# A helical minibinder against a DUF1902 protein

The starting design is a 92-residue helical minibinder, set against a DUF1902 domain-containing protein from Bacillota.

Target: MRGVRMDLRLVHDGRQWIASNDSIVAGGTSLEELEENVKKAVAATGRFAVGTKVTVRMRFDYDTFPNAAWYRQYMPYYFDHLLSFEVGS

Starting design: MEKKEMYELFGKYIKKIKKEFKKILKANPNAEADSKEFFDALFEYKDEFEKEYEKRFPGSPKKKTMETLIEELILLGLLMLIKIVEEHKKKQ

Predicted starting complex, target first:
């Protein structure tokens, strides 16, 4: 069974979360809504067969924080949002 | 029903965190965004949110939603902090 890993840059523009890379862009007013829209955006690329297991790492853009290394050391769990799903499910 | 209540609880804590950041900045007008007082307050409210959430919404399926909301609370809290501190500096 094939597994795919994908990285997205995560930001918040003041109104919503936005996750993006060169291939997809998705938004949501909550992280939960963003997750649903990321799944849809991945499926819409047509690059992955139904049943493909995808793990998306939404890494928050560290340029937003003045001391990102310090914040990451202190709260590393909260800078990456992981989403795992199967295409077509 | 419960999901709406979960987001209402989340909103309550976002407001609490914002108010506490402004209170800290009023008491310490030269505080920078990376000052420990802000992070201590953020973590204290995050812990309170987690305890209240678990009390009101027990169960394994609701734990994933809580974890996502905690991630969001922390990130939005930090973004609010940066904005509040920068706005304060412009008024000095």
């Amino acid at each position: 069974m094939r597994g795919v890993r994908m990285d997205l840059r995560l930001v918040h523009d003041g109104r919503q979360w936005i996750a993006s890379n060169d291939s997809i862009v998705a938004g949501g007013t909550s992280l939960e809504e963003l997750e649903e829209n990321v799944k849809k955006a991945v499926a819409a690329t047509g690059r992955f067969a139904v049943g493909t297991k995808v793990t998306v790492r939404m890494r928050f853009d560290y340029d937003t924080f003045p001391n990102a290394a310090w914040y990451r050391q202190y709260m590393p769990y909260y800078f990456d949002h992981l989403l795992s799903f199967e295409v077509g499910s | 029903m419960e999901k709406k209540e979960m987001y209402e609880l989340f909103g309550k804590y976002i407001k609490k965190i914002k108010k506490e950041f402004k209170k800290i900045l009023k008491a310490n007008p030269n505080a920078e965004a990376d000052s420990k007082e802000f992070f201590d307050a953020l973590f204290e409210y995050k812990d309170e949110f987690e305890k209240e959430y678990e009390k009101r919404f027990p169960g394994s399926p609701k734990k994933k939603t809580m974890e996502t909301l905690i991630e969001e609370l922390i990130l939005l809290g930090l973004l609010m902090l940066i904005k509040i501190v920068e706005e304060h500096k412009k008024k000095q």

Binder helix 4 provides most of the interface. Its E72 hydrogen-bonds to target W17 and the backbone of target L31, while its hydrophobic side chains cover target H12, W17, F60, F65, M75 and Y78. Helix 1 reaches target E32 through K3 and Y7, and helix 3 lays F39 and F43 against target W70, Y71 and M75.

All structures here are predictions, and every binding outcome comes from scoring them rather than from measurement. Each step changes the parent, the best binder so far.

## The face of helix 4

With I70F+L76F, predicted affinity falls sharply. Binder I70 had touched target Y78, and L76 target H12 and W17. The variant has no reliable placement, perhaps because the two rings crowd the interface.

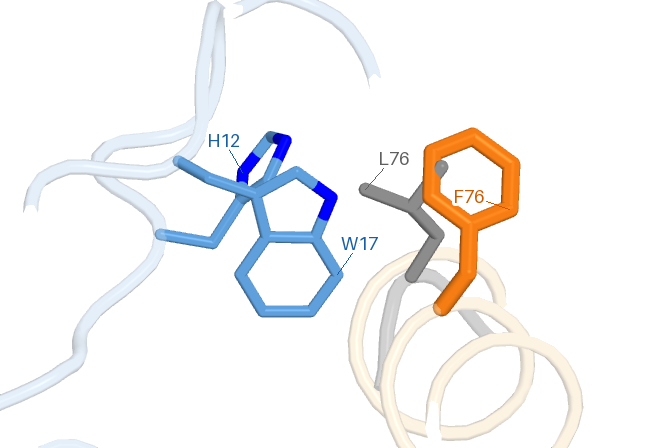
L76F beside target H12 and W17, with the old side chain gray, the new one orange and target residues blue. Here and below, any dashes link polar atoms that lie close in one sampled model; the discussion ignores those that don't recur across predictions.

E71K+L78I raises predicted affinity and becomes the parent. The lysine gives up glutamate's hydrogen bond to target H81, but bonds to the backbone of target D80 and lies against Y77 and Y78. Binder I78 keeps leucine's contacts and adds target F79. Either change could be responsible.

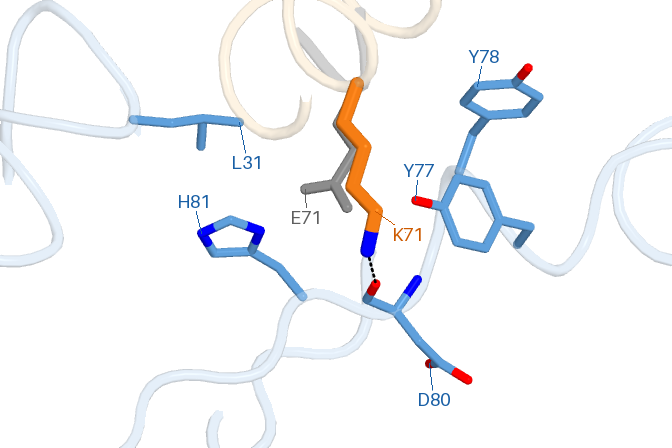
E71K among target L31, Y77, Y78, D80 and H81.

K71S+E72Y+I78L+L79V underperforms badly in silico, with no dependable binding mode. The changes remove both the lysine that bonded to target D80 and the glutamate that bonded to W17 and L31. Tyrosine probably cannot reproduce that carboxylate's geometry, though four changes share the blame.

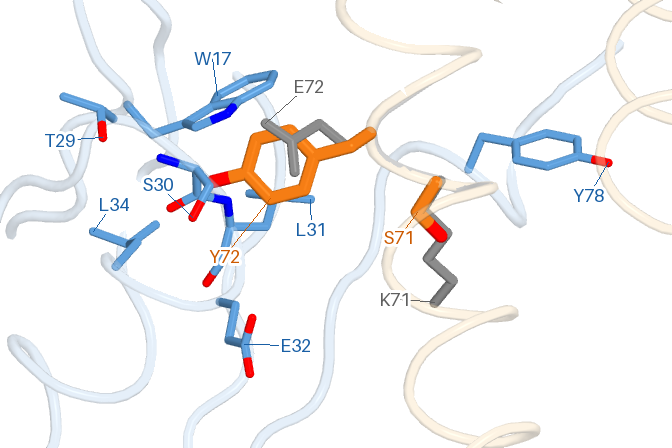
E72Y and K71S overlaid on the parent's pose, near target W17, L31 and Y78.

Computed binding goes up with T68L+I74V, and both are carried forward. Binder residue 68 moves from target L31 and H81 to E32 and E35, presumably against their aliphatic stems. The smaller V74 still reaches target Y78. Binder K71 gains a hydrogen bond to target H81, and L75 picks up Y78, so the benefit may be partly indirect.

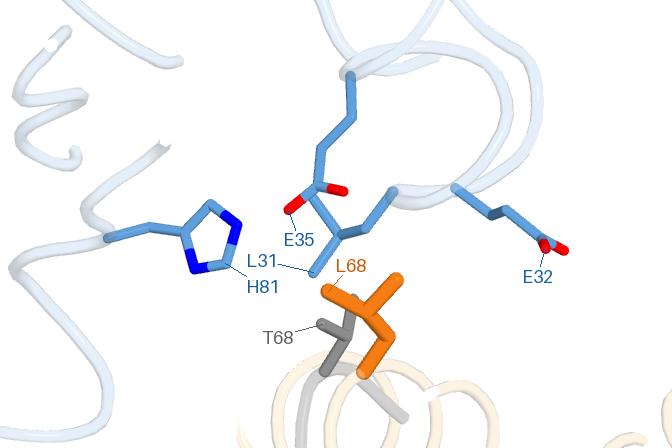
T68L with target L31, E32, E35 and H81.

## Helix 3 and the neighbouring core

D34S+F43M+L68Q+L79M is far inferior by the score. Binder Q68 gains a hydrogen bond to target E35, and S34 still meets W70. However, M43 only grazes target M75, where phenylalanine covered M75 and Y78, and M79 loses target F60 and F65. Thinner hydrophobic packing plausibly outweighs the new bond.

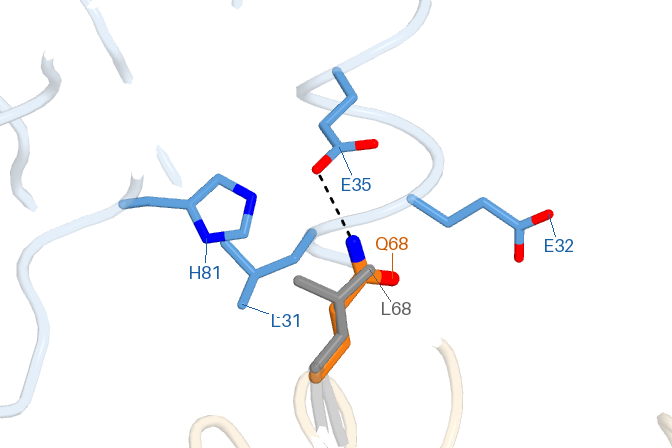
L68Q beside target L31, E32, E35 and H81.

F39W+K46Q is predicted to destabilize the complex. The tryptophan adds target Y71 to its W70 and M75 contacts, and Q46 hydrogen-bonds to target Y78, which lysine scarcely reached. Binder A33 loses its backbone bond to target Y71, but the contacts do not clearly explain the decline.

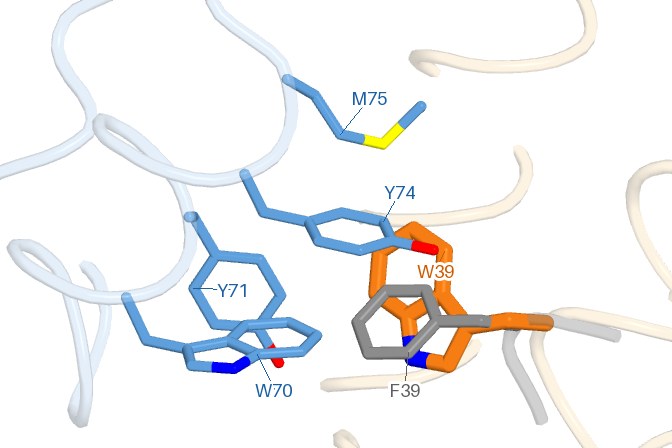
F39W against target W70, Y71, Y74 and M75.

Predicted affinity drops steeply for D34V+E72L+V74I+L75M, which finds no convincing pose. Leucine at binder position 72 cannot accept the hydrogen bonds from target W17 and L31. Binder L75, which sat among target W17, Y78 and F79, is replaced too.

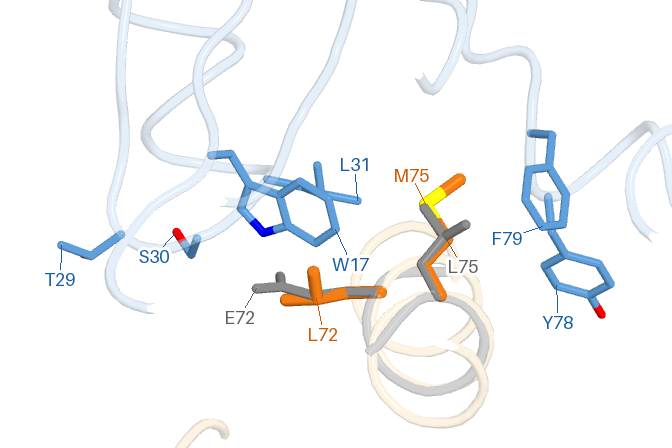
L75M and E72L overlaid on the parent's pose, near target W17, L31, Y78 and F79.

F43W+E72M also sends computed binding far down and leaves the placement uncertain. A bulkier ring must fit against target M75 and Y78, and methionine offers length without a carboxylate. The repeated pattern suggests that binder E72 is an anchor.

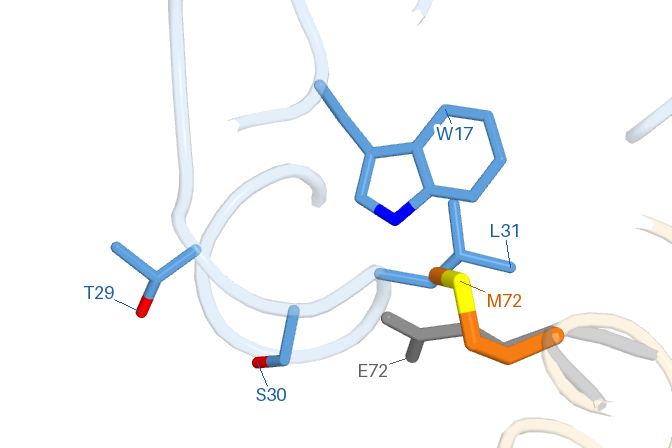
E72M overlaid on the parent's pose, beside target W17, T29, S30 and L31.

F39N+L76F underperforms in silico. Binder N39 keeps target W70 but trades M75 for Y74, while F76 keeps target H12 and loses W17. Reduced nonpolar cover may be the cost. This variant does dock, so L76F need not abolish the pose by itself.

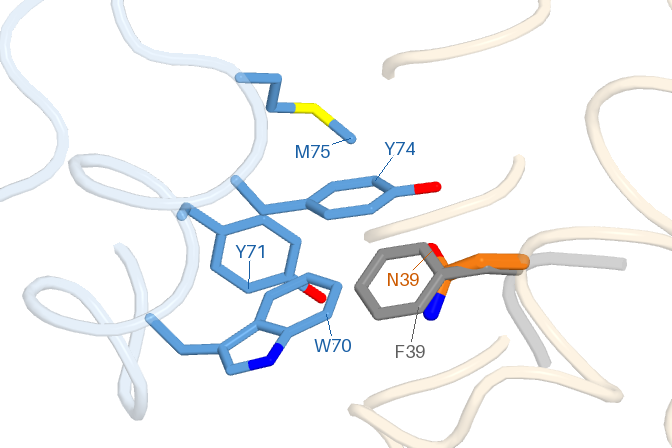
F39N near target W70, Y71, Y74 and M75.

## The edges of the interface

Y7E+K71H is predicted to destabilize the complex severely. Binder Y7 had rested on target S30 and hydrogen-bonded to E32. Glutamate does neither, possibly repelled by E32, and binder K3 loses its salt bridge there too. Binder H71 bonds to the backbone of target Y77 and Y78 but lacks lysine's contacts with L31 and H81.

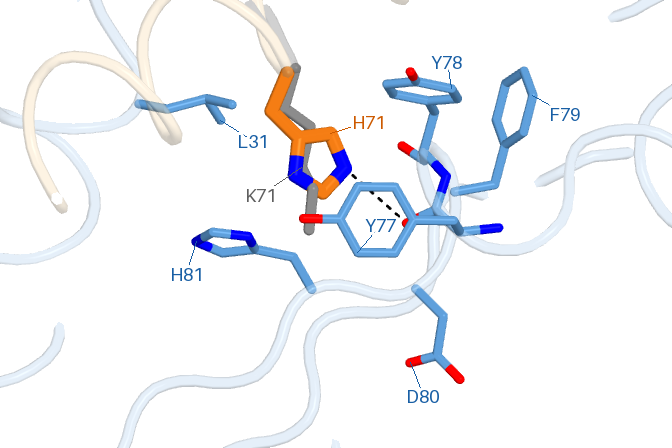
K71H among target L31, Y77, Y78 and H81.

Computed binding goes down with K3P+E86M. Proline removes the salt bridge to target E32 and may disturb the start of helix 1. Binder M86 meets target P66 more fully than glutamate did, apparently without compensating.

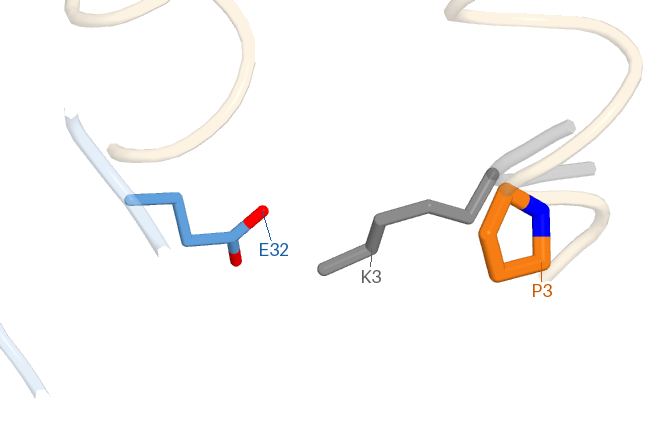
K3P beside target E32.

A33D+S35W+K71T+I82K outperforms the parent in silico and replaces it. In a binder loop where serine made no lasting contact, W35 now lies on target F65 and P66, which I82 covered and K82 vacates. Binder T71 keeps target L31 and Y78 without lysine's hydrogen bonds, and D33 loses the backbone bond to target Y71. Binder F39, L75 and L79 gain target F65, F60 and W17, respectively. Better nonpolar packing may explain the gain, but no change is isolated.

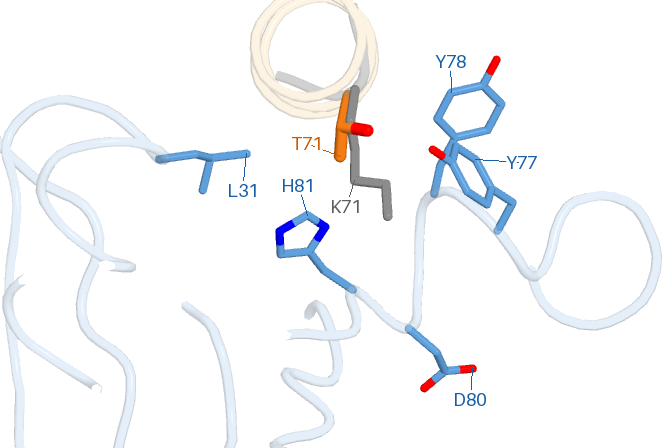
K71T with target L31, Y77, Y78, D80 and H81.

W35M+L68K+I70M+T71V lowers predicted affinity markedly. Binder K68 forms a salt bridge with target E35 but loses L31 and E32, while V71 keeps threonine's partners. M35 leaves target P66, and M70 all but leaves target Y78, as binder L75 does entirely. The added charge pair seems a poor exchange for this packing.

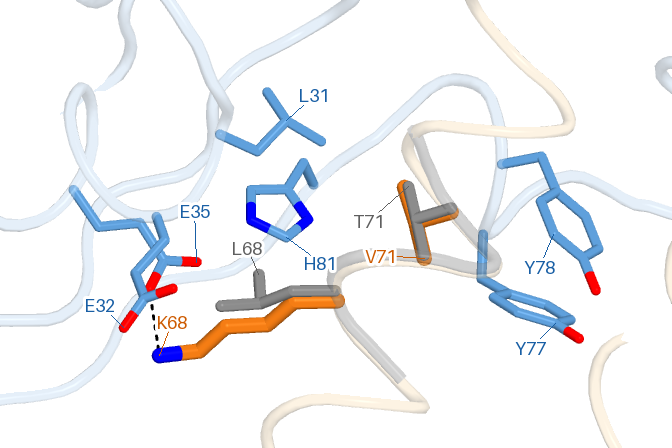
L68K and T71V near target L31, E32, E35 and Y78.

By the score, W35F+K46I+E67R+I70K is much inferior. The smaller ring at binder position 35 keeps target F65 but swaps P66 for Y71. Binder I46 and R67 find no steady partner. K70 hardly reaches target Y78, and binder L75 again loses it, suggesting that cover of this tyrosine matters.

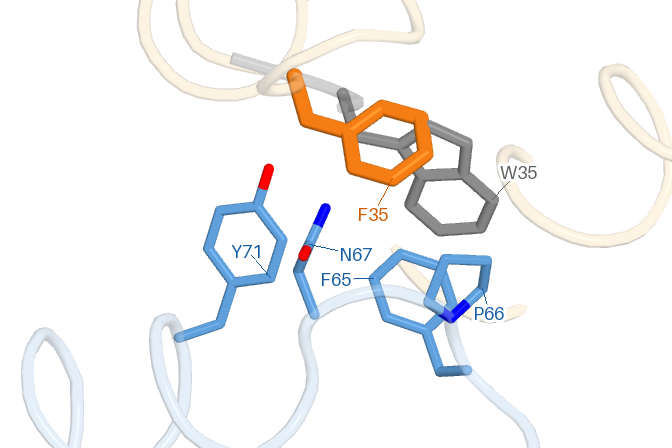
W35F against target F65, P66, N67 and Y71.

## Around target W17 and Y78

L68R+E72M brings a large fall in predicted affinity, and no trustworthy pose emerges. Arginine might seem suited to target E32 and E35, but it arrives with another loss of the binder's hydrogen bonds to target W17 and L31, so its own effect is unclear.

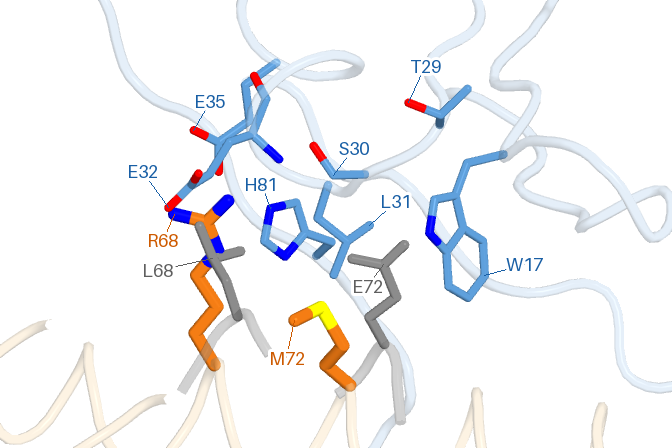
L68R and E72M overlaid on the parent's pose, near target W17, L31, E32 and E35.

P61K+L79V leaves computed binding essentially unchanged, and the parent stays. Binder position 61 has no steady target contact either way. Valine retains leucine's contacts with target H12, W17 and F60, so a shorter branched side chain appears tolerable here.

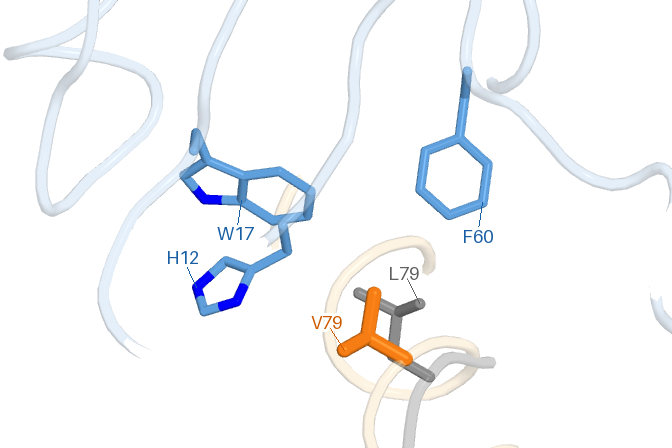
L79V with target H12, W17 and F60.

K3Y+F39V+K46M+V74W underperforms heavily in silico. Binder W74 leaves target Y78 for Y62 and F65, and the pose shifts, likely to accommodate its bulk. Binder T71 and L75 also lose target Y78, and M46 makes no lasting contact. V39 exchanges target F65, Y71 and M75 for W70, while Y3 replaces the salt bridge to target E32 with a hydrogen bond.

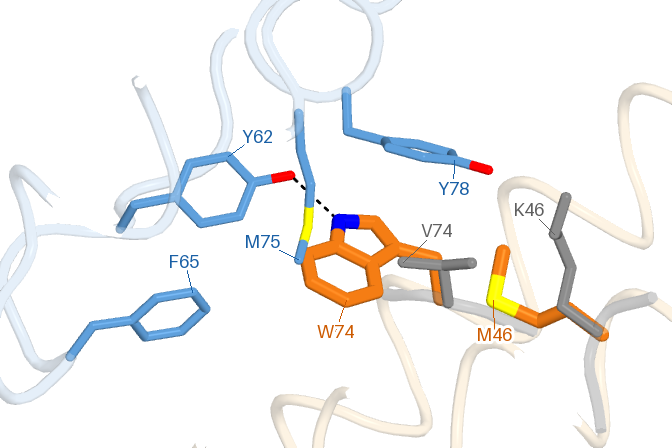
V74W and K46M near target Y62, F65, M75 and Y78.

L68A+L75V is predicted to destabilize the complex greatly, leaving no reliable pose. Both changes shorten well-engaged leucines: binder L68 covered target L31, E32 and E35, and L75 reached W17, F60, Y78 and F79. The smaller replacements probably leave gaps.

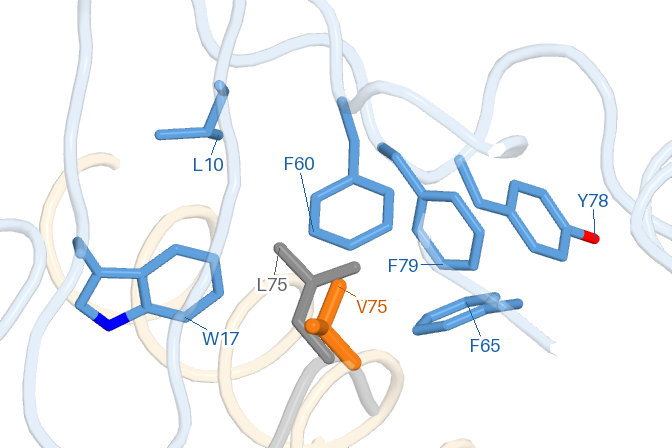
L75V overlaid on the parent's pose, among target W17, F60, Y78 and F79.

## What the target favors

The best design is the one produced by A33D+S35W+K71T+I82K, which also retains T68L, I74V and L78I. It is far superior to the start by the score, and its interface is confidently predicted.

Final design: MEKKEMYELFGKYIKKIKKEFKKILKANPNAEDDWKEFFDALFEYKDEFEKEYEKRFPGSPKKKTMELLITELVLLGILMLKKIVEEHKKKQ

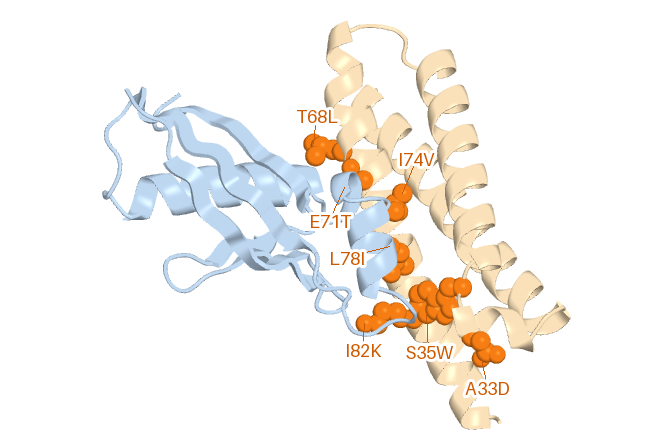
The final complex, with the target pale blue, the binder pale orange and side chains that differ from the start as orange spheres.

The predictions favor a polar anchor surrounded by closely fitted hydrophobic residues. The anchor is binder E72, bonded to target W17 and the L31 backbone. Every variant replacing it loses a dependable pose, although none changes it alone.

Around it, the models prefer aliphatic side chains: leucine at binder positions 68, 75 and 76, isoleucine at 70 and 78, valine at 74, and leucine or valine at 79. Threonine serves at 71. Together these cover target H12, W17, L31, F60, F65, Y78 and F79. Aromatics suit the binder's flank, with W35 on target F65 and P66, and F39 and F43 on target M75. Binder K3 and Y7 supply a positive charge and a hydrogen-bond donor for target E32.

The predictions argue against putting large rings on this face of helix 4, shortening binder L68 and L75 together, uncovering target Y78, or giving up nonpolar packing for an extra hydrogen bond or salt bridge.